# A minibinder against a Streptomyces response regulatory domain-containing protein

The starting design was a helical minibinder of 94 residues, set against a response regulatory domain-containing protein from Streptomyces.

Target sequence: MPVDHRAARALRVLLEPPNPALALQLGLQPDIEVVRDPMARPAVALVEELAAVTALLADDPECRVLVLTGSAHPGLAEAALAAGAAGLVLRDGPVEELADSIRRASMGETVVDPALG

Starting binder: SRRARIEKLKKMSEEELVEAFRYLGENMGAKRFLKNIDIGKKEGGDKPPFDLGDPEEEEGEKRLAAILADPEARAFLFQPETVLLIVEAFARSQ

Predicted structure:
Amino acid sequence: MPVDHRAARALRVLLEPPNPALALQLGLQPDIEVVRDPMARPAVALVEELAAVTALLADDPECRVLVLTGSAHPGLAEAALAAGAAGLVLRDGPVEELADSIRRASMGETVVDPALG
Amino acid sequence: SRRARIEKLKKMSEEELVEAFRYLGENMGAKRFLKNIDIGKKEGGDKPPFDLGDPEEEEGEKRLAAILADPEARAFLFQPETVLLIVEAFARSQ
């Protein structure tokens, strides 16, 4: 196939539960589109509960799931990775750092914020 | 860039912005939301078409809901430059 030089496609990101303020902040990133429907096959999902990791992966095993947390909790990173998450990140950190974690997860990296690991 | 963010904001629907700001008020506190608004649009003689009130003395939740329900207040508040300043102010207050 010849190389397709179409404009770069946005990374589709799902927030579960919905978070319209975070969606606004992330959507301002030029390469990120926040989607509302899990059936849109998001590249990355951001979740606040470990149970959501398991549920999302049951429906879409190729989705990269990052667990958002407000603070460090002992064992949380290990539990998140054991559930199949691609990583654990701070919910309330700078949006640029969260966007970078999203990009790295979409490329296949395991991402654990150093403050949390 | 800031220019690119302004262009994305120009394309956002008013409903998306209402949802985001309502969420901020409900989840971070309407008092905090009202305090963190830097209404730099007052420069050049343009005054908001709404009264912010004293966040300490008034029920901030009712004030914010009234602002978001009023199309003229929303038109002022949702100017792309104003939205970006609000988003930046919340990022700094985190």
């Amino acid at each position: 196939m010849p190389v397709d030089h179409r404009a770069a496609r946005a990374l589709r990101v799902l927030l579960e539960p919905p978070n319209p303020a975070l969606a606004l902040q992330l959507g301002l990133q030029p390469d990120i589109e926040v989607v509302r429907d899990p059936m849109a096959r998001p590249a990355v999902a951001l979740v606040e509960e470990l149970a959501a990791v398991t549920a999302l992966l049951a429906d879409d095993p190729e989705c990269r799931v990052l667990v958002l947390t407000g603070s460090a909790h002992p064992g949380l990173a290990e539990a998140a990775l054991a559930a199949g998450a691609a990583g654990l990140v701070l919910r309330d950190g700078p949006v640029e750092e969260l966007a970078d974690s999203i990009r790295r997860a979409s490329m296949g990296e395991t991402v654990v914020d150093p403050a949390l690991g | 860039s800031r220019r690119a963010r302004i262009e994305k904001l120009k394309k956002m629907s008013e409903e998306e912005l209402v949802e985001a700001f309502r969420y901020l008020g409900e989840n971070m506190g309407a008092k905090r939301f009202l305090k963190n608004i830097d209404i730099g649009k007052k420069e050049g003689g343009d005054k908001p078409p709404f009264d912010l009130g004293d966040p300490e003395e008034e029920e901030g939740e009712k004030r914010l809901a009234a602002i978001l329900a009023d199309p003229e207040a929303r038109a002022f508040l949702f100017q792309p430059e104003t939205v970006l300043l609000i988003v930046e102010a919340f990022a700094r207050s985190q």

All structures were modelled, and every statement about binding is a prediction from those models, not a measurement.

On binder helix 1, Arg5, Lys8 and Leu9 gathered around target Leu28. Arg5 also paired with target Glu96, while Lys8 hydrogen-bonded to the target backbone at Gly27, Gln29 and Ile32. On helix 2, Glu19, Ala20, Tyr23 and Leu24 covered target Asn19, Pro20, Ala21 and Leu24, and Glu19 formed a salt bridge with target Arg36. The binder's loop residue Met12 and helix 6 residue Val87 also met target Leu24.

Each candidate was compared with its parent, the best design up to that point.

## 1. A20L+Y23F

Engineered into the starting design, A20L+Y23F was predicted to loosen binding greatly. On helix 2, Ala20 had nestled against target Pro20 and Leu24, and Tyr23 against Asn19, Pro20 and Ala21. The candidate could not be placed reliably. Leucine may have crowded the tight site at position 20, but neither mutation was tested alone.

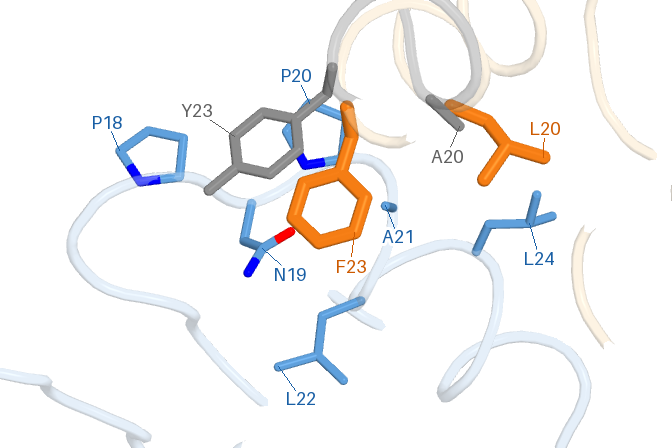
A20L+Y23F is laid onto the parent's pose near target Asn19, Pro20, Ala21 and Leu24, with old side chains gray, new ones orange and target residues blue. The close-ups each come from a single predicted structure, whose polar contacts are dashed; the text goes by what most predictions agree on, which may be fewer bonds.

## 2. R5K+A91Q

With R5K+A91Q, binding was expected to increase, and this candidate became the parent. Lys5 retained arginine's contacts with target Leu28 and Glu96. On helix 6, where Ala91 had made no lasting contact, glutamine reached target Gln25 with a hydrogen bond. That bond plausibly helped, although the mutations were not separated here.

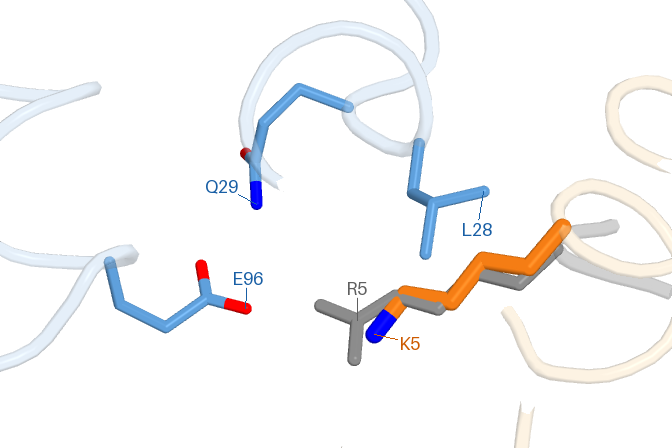
R5K is shown with target Leu28, Gln29 and Glu96.

## 3. L84W

All told, L84W was modelled to bind far more weakly. Leu84 on helix 6 had only grazed target Leu28, and with tryptophan no dependable binding arrangement emerged. The large ring may have disturbed either the interface or the binder's own packing.

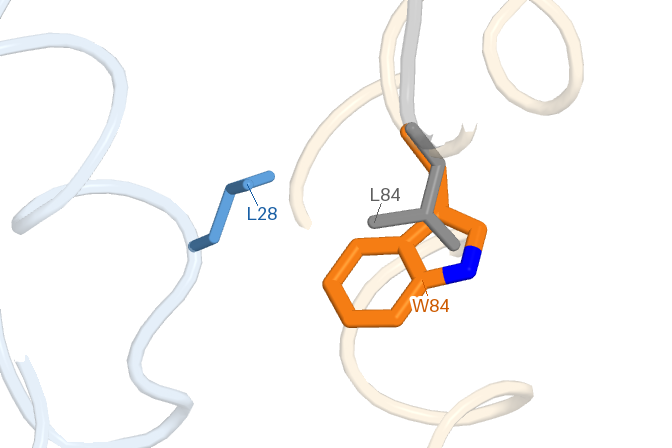
L84W is shown beside target Leu28.

## 4. L9R+F21M

The binder with L9R+F21M roughly matched the parent in predicted binding and was set aside. Arg9 only brushed target Leu28, against which leucine had rested, while position 21 on helix 2 stayed marginal to target Leu24. New contacts, from binder Ala4 and Lys8 to target Pro30 and from Met12 to target Gly27, may have compensated.

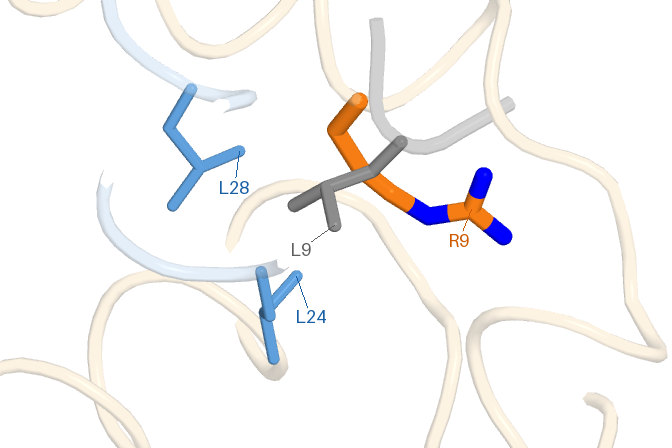
L9R appears with target Leu24 and Leu28.

## 5. Y23S

Introduced into the parent, Y23S was predicted to tighten binding and was carried forward. In the parent, Tyr23 had hydrogen-bonded to target Asn19. Serine gave up that contact, stayed against Pro20 and Ala21, and bonded to the Ala21 backbone. Its short side chain probably placed the hydroxyl well for a target main chain lying so close.

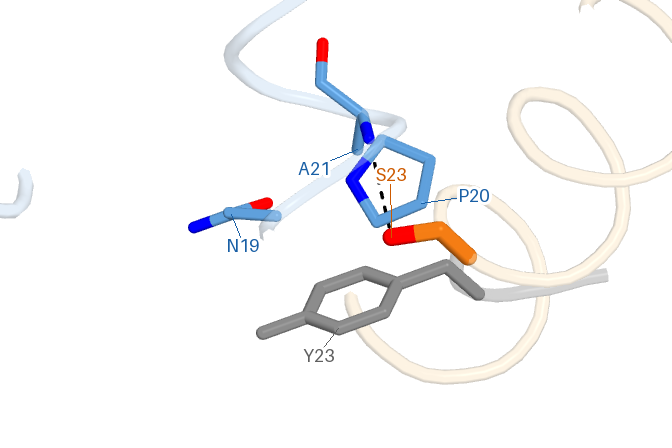
Y23S is shown with target Asn19, Pro20 and Ala21.

## 6. K5R+V87I

With K5R+V87I, binding was expected to decrease. Position 5 lay against target Leu28 with either side chain, and neither model showed the earlier Glu96 salt bridge. Ile87 kept valine's contact with target Leu24 and added Leu28, so the contacts did not explain the loss.

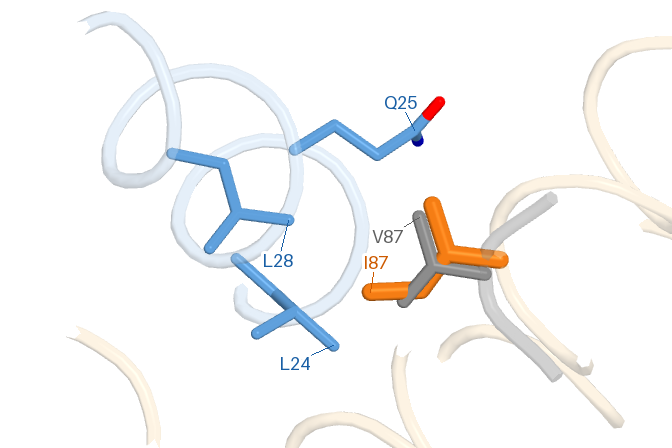
V87I appears with target Leu24, Gln25 and Leu28.

## 7. L24F

The L24F candidate was computed to bind more strongly and became the parent. Binder Leu24 had touched target Ala21, and phenylalanine extended that contact to Gln25. Its helix 2 neighbours Ser23 and Asn27 also gained hydrogen bonds to target Asn19, suggesting that the broader ring seated the helix better.

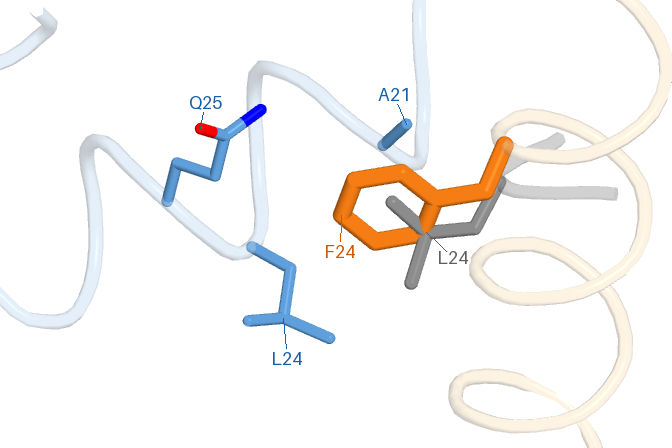
Binder L24F is shown with target Ala21, Leu24 and Gln25.

## 8. E16D+V87I

The binder with E16D+V87I was predicted to be about equal to the parent and was not kept. On helix 2, Asp16 formed a salt bridge to target Arg36 that Glu16 had lacked. Ile87 settled against target Leu24, which valine had only skimmed in this parent. Neither contact brought an evident benefit, perhaps in part because exposed charges are already well solvated.

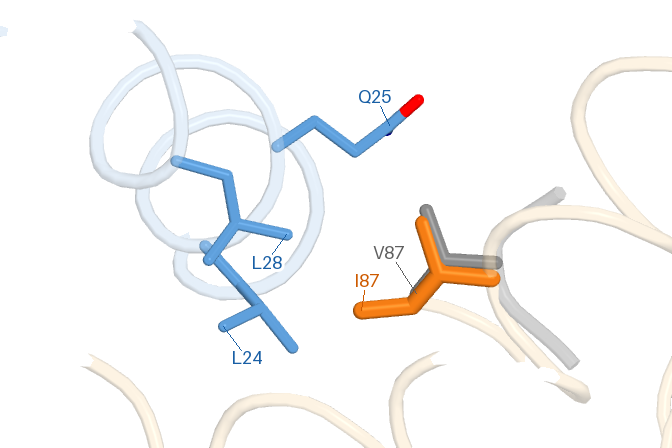
V87I is drawn beside target Leu24, Gln25 and Leu28.

## 9. A20M+S23M

Built into the parent, A20M+S23M was predicted to loosen binding severely, and no reliable complex was obtained. Ala20 had fitted against target Pro20 and Leu24, while Ser23 had bonded to Asn19 and the Ala21 backbone. The methionines removed that hydroxyl and added bulk where helix 2 probably had little room.

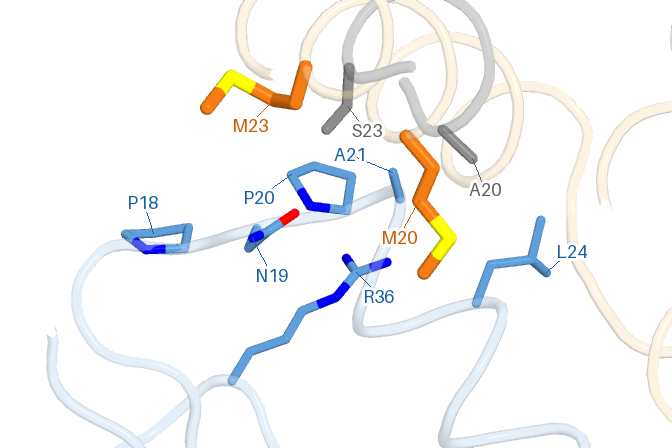
A20M+S23M appears with target Asn19, Pro20, Ala21, Leu24 and Arg36.

## 10. N27F

With N27F, binding was expected to fall sharply. Phenylalanine still touched target Asn19 but could not reproduce the hydrogen bond from binder Asn27, and Ser23 lost its bond to Asn19 too. Although Lys8 gained contact with target Gly27, the result suggested that Asn19 needs polar partners on helix 2.

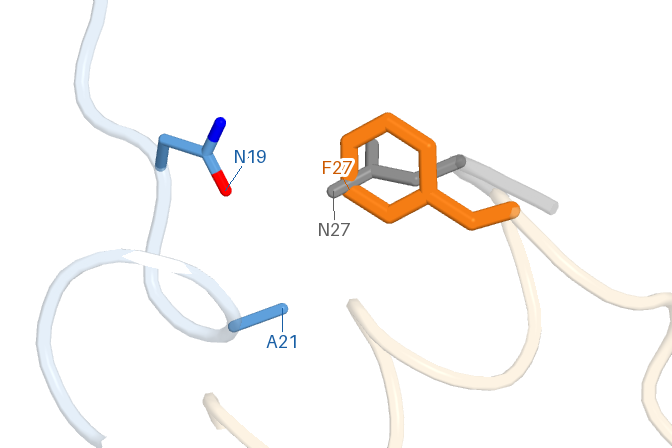
N27F is shown with target Asn19 and Ala21.

## 11. K41L+Q91E

Overall, K41L+Q91E was modelled to bind more strongly, and both mutations were carried forward. Position 41 on helix 3 had no persistent target contact before or after. Glu91, like glutamine, hydrogen-bonded to target Gln25 and leaned on Val95. These unchanged contacts did not explain the gain, though the binder's more negative charge might have contributed.

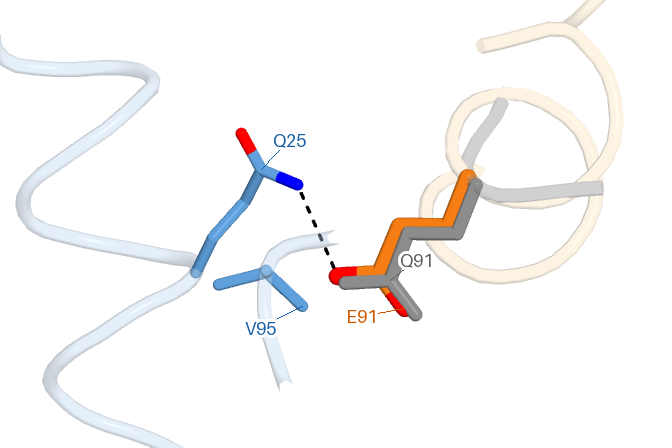
Q91E appears with target Gln25 and Val95.

## 12. K5L+Q94G

The binder with K5L+Q94G was predicted to underperform the parent. Leu5 still met target Leu28, but Lys8 no longer did, and the terminal glycine lost glutamine's light contacts with target Gln25 and Asp92 through Val95. Binder Phe24 gained contact with target Leu24, apparently too little to compensate. Either mutation could have been responsible.

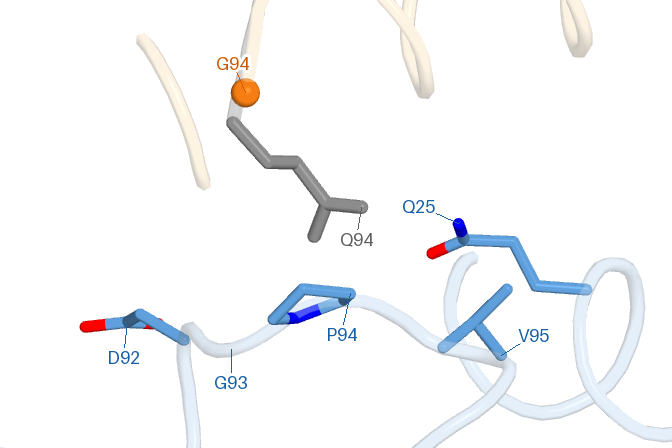
Q94G is shown with target Gln25 and Asp92 through Val95.

## 13. E19Y+E91Y

Engineered into the parent, E19Y+E91Y loosened predicted binding. Tyr19 stayed against target Pro20 but lost the Arg36 salt bridge, while Tyr91 lay on target Pro94 and Val95 without bonding to Gln25. Binder Glu16 took up Arg36 and Leu9 reached target Leu24, yet these additions seemingly could not replace the original polar pairings.

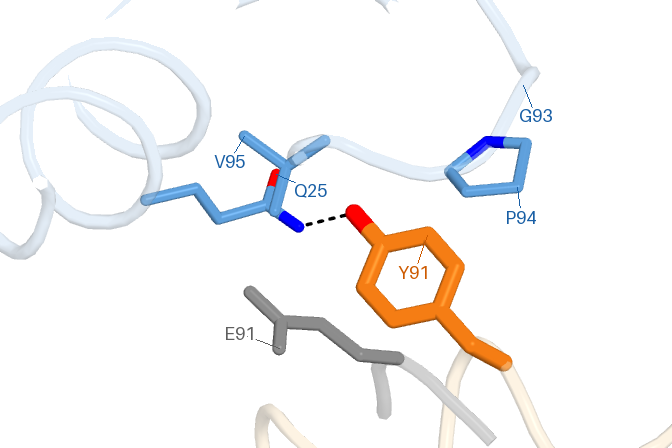
E91Y appears with target Gln25, Gly93, Pro94 and Val95.

## 14. S23L+F90N

With S23L+F90N, binding was expected to drop far below the parent's. Leu23 remained against target Pro20 and Ala21 without serine's hydrogen bonds, and Asn90 on helix 6 lost phenylalanine's contact with target Gln25. Among other shifts, binder Ala20 left target Leu24, and Glu16 replaced Glu19 at target Arg36. Helix 2 may have been displaced, though neither mutation was isolated.

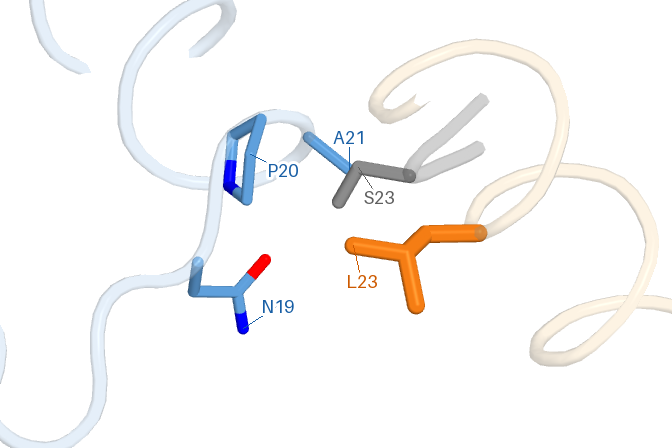
S23L is shown with target Asn19, Pro20 and Ala21.

## 15. M12Y

All told, M12Y was computed to bind much like the parent, so methionine stayed. Both side chains reached from the binder loop to target Leu24, suggesting that either a flexible chain or a ring could cover this nonpolar spot.

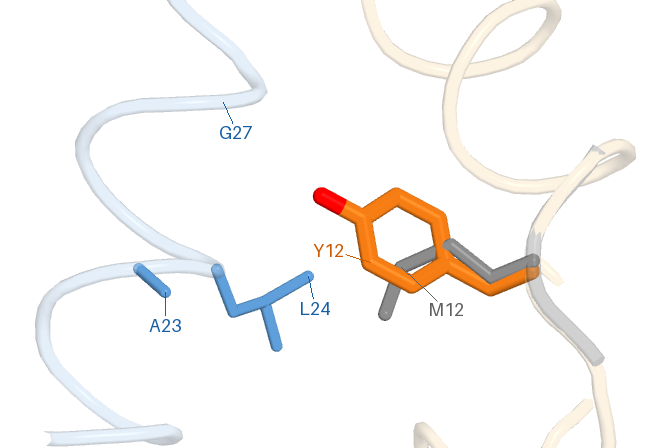
M12Y appears with target Ala23, Leu24 and Gly27.

## 16. F90Y

The binder with F90Y approximately matched the parent in modelled binding and was not adopted. Tyrosine preserved the ring contact with target Gln25. Binder Asn27 lost its bond to target Asn19 and Glu91 left Val95, perhaps balanced by Lys8 reaching target Pro30 and Leu9 reaching Leu24.

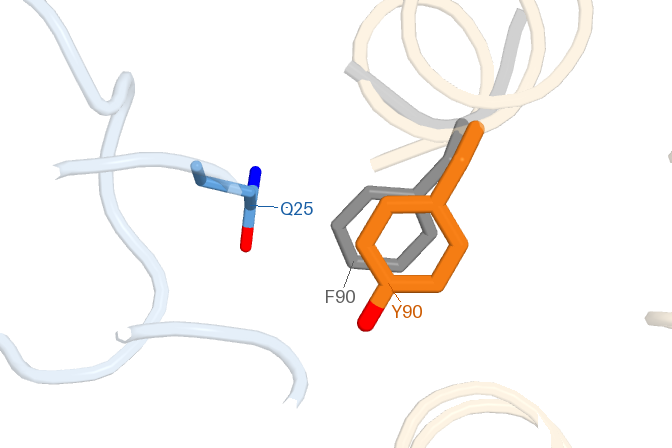
F90Y is shown beside target Gln25.

## 17. Q94L

Placed in the parent, Q94L left predicted binding about the same and was set aside. Glutamine had brushed target Gln25 and Asp92 through Val95, whereas leucine grazed only Asp92 and Gly93. The terminal amide therefore seemed dispensable.

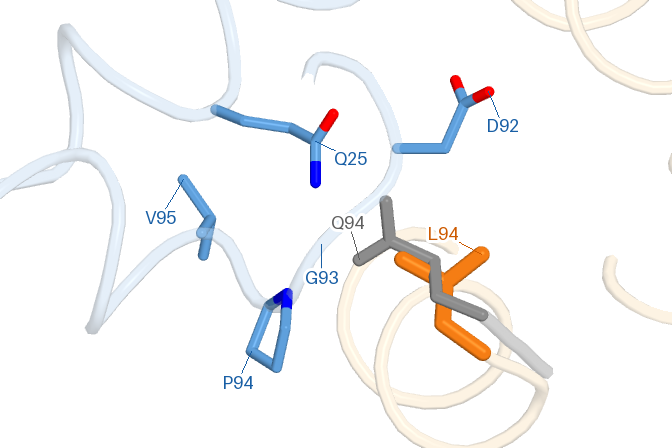
Q94L appears with target Gln25 and Asp92 through Val95.

## 18. K8F

With K8F, binding was expected to stay about level, and the parent was retained. Phenylalanine lost lysine's hydrogen bonds to the target backbone but lay against Gly27 and Leu28, while binder Leu9 gained contact with target Leu24. Nonpolar contact apparently made up for the bonds.

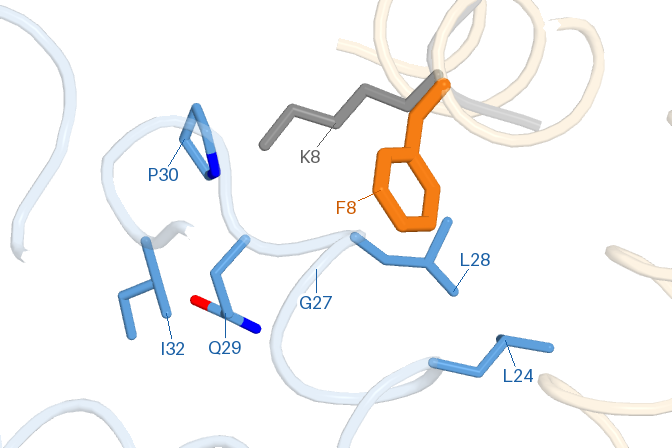
K8F is shown with target Gly27, Leu28, Gln29 and Ile32.

## The best design and what the target wants

The best design was candidate 11, which carried R5K+Y23S+L24F+K41L+A91E relative to the start. It was predicted to bind far better than the starting design, with a confidently modelled interface.

Final binder: SRRAKIEKLKKMSEEELVEAFRSFGENMGAKRFLKNIDIGLKEGGDKPPFDLGDPEEEEGEKRLAAILADPEARAFLFQPETVLLIVEAFERSQ

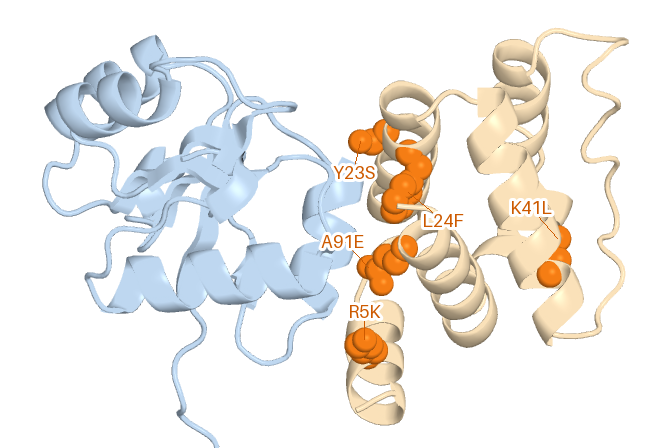
The final complex is shown with the target pale blue, the binder pale orange and side chains that differ from the start as orange spheres.

The predictions favored a close fit of binder helix 2 over target Asn19, Pro20 and Ala21. That meant a small hydrogen-bonding serine at 23, an aromatic ring at 24 reaching target Gln25, a polar asparagine at 27, and probably alanine at 20. Evidence from paired mutations also supported glutamates at 19 and 91, facing target Arg36 and Gln25, and an aromatic residue at 90.

Binder positions 5, 8, 9 and 12 covered target Leu24 and Leu28 and were more permissive, with 8 and 12 each accepting a ring. The predictions argued most strongly against bulky replacements at 20 and 23 together, phenylalanine at 27 and tryptophan at 84. Trading hydrogen bonds for nonpolar contact was tolerated near target Leu28 but disfavored around target Asn19.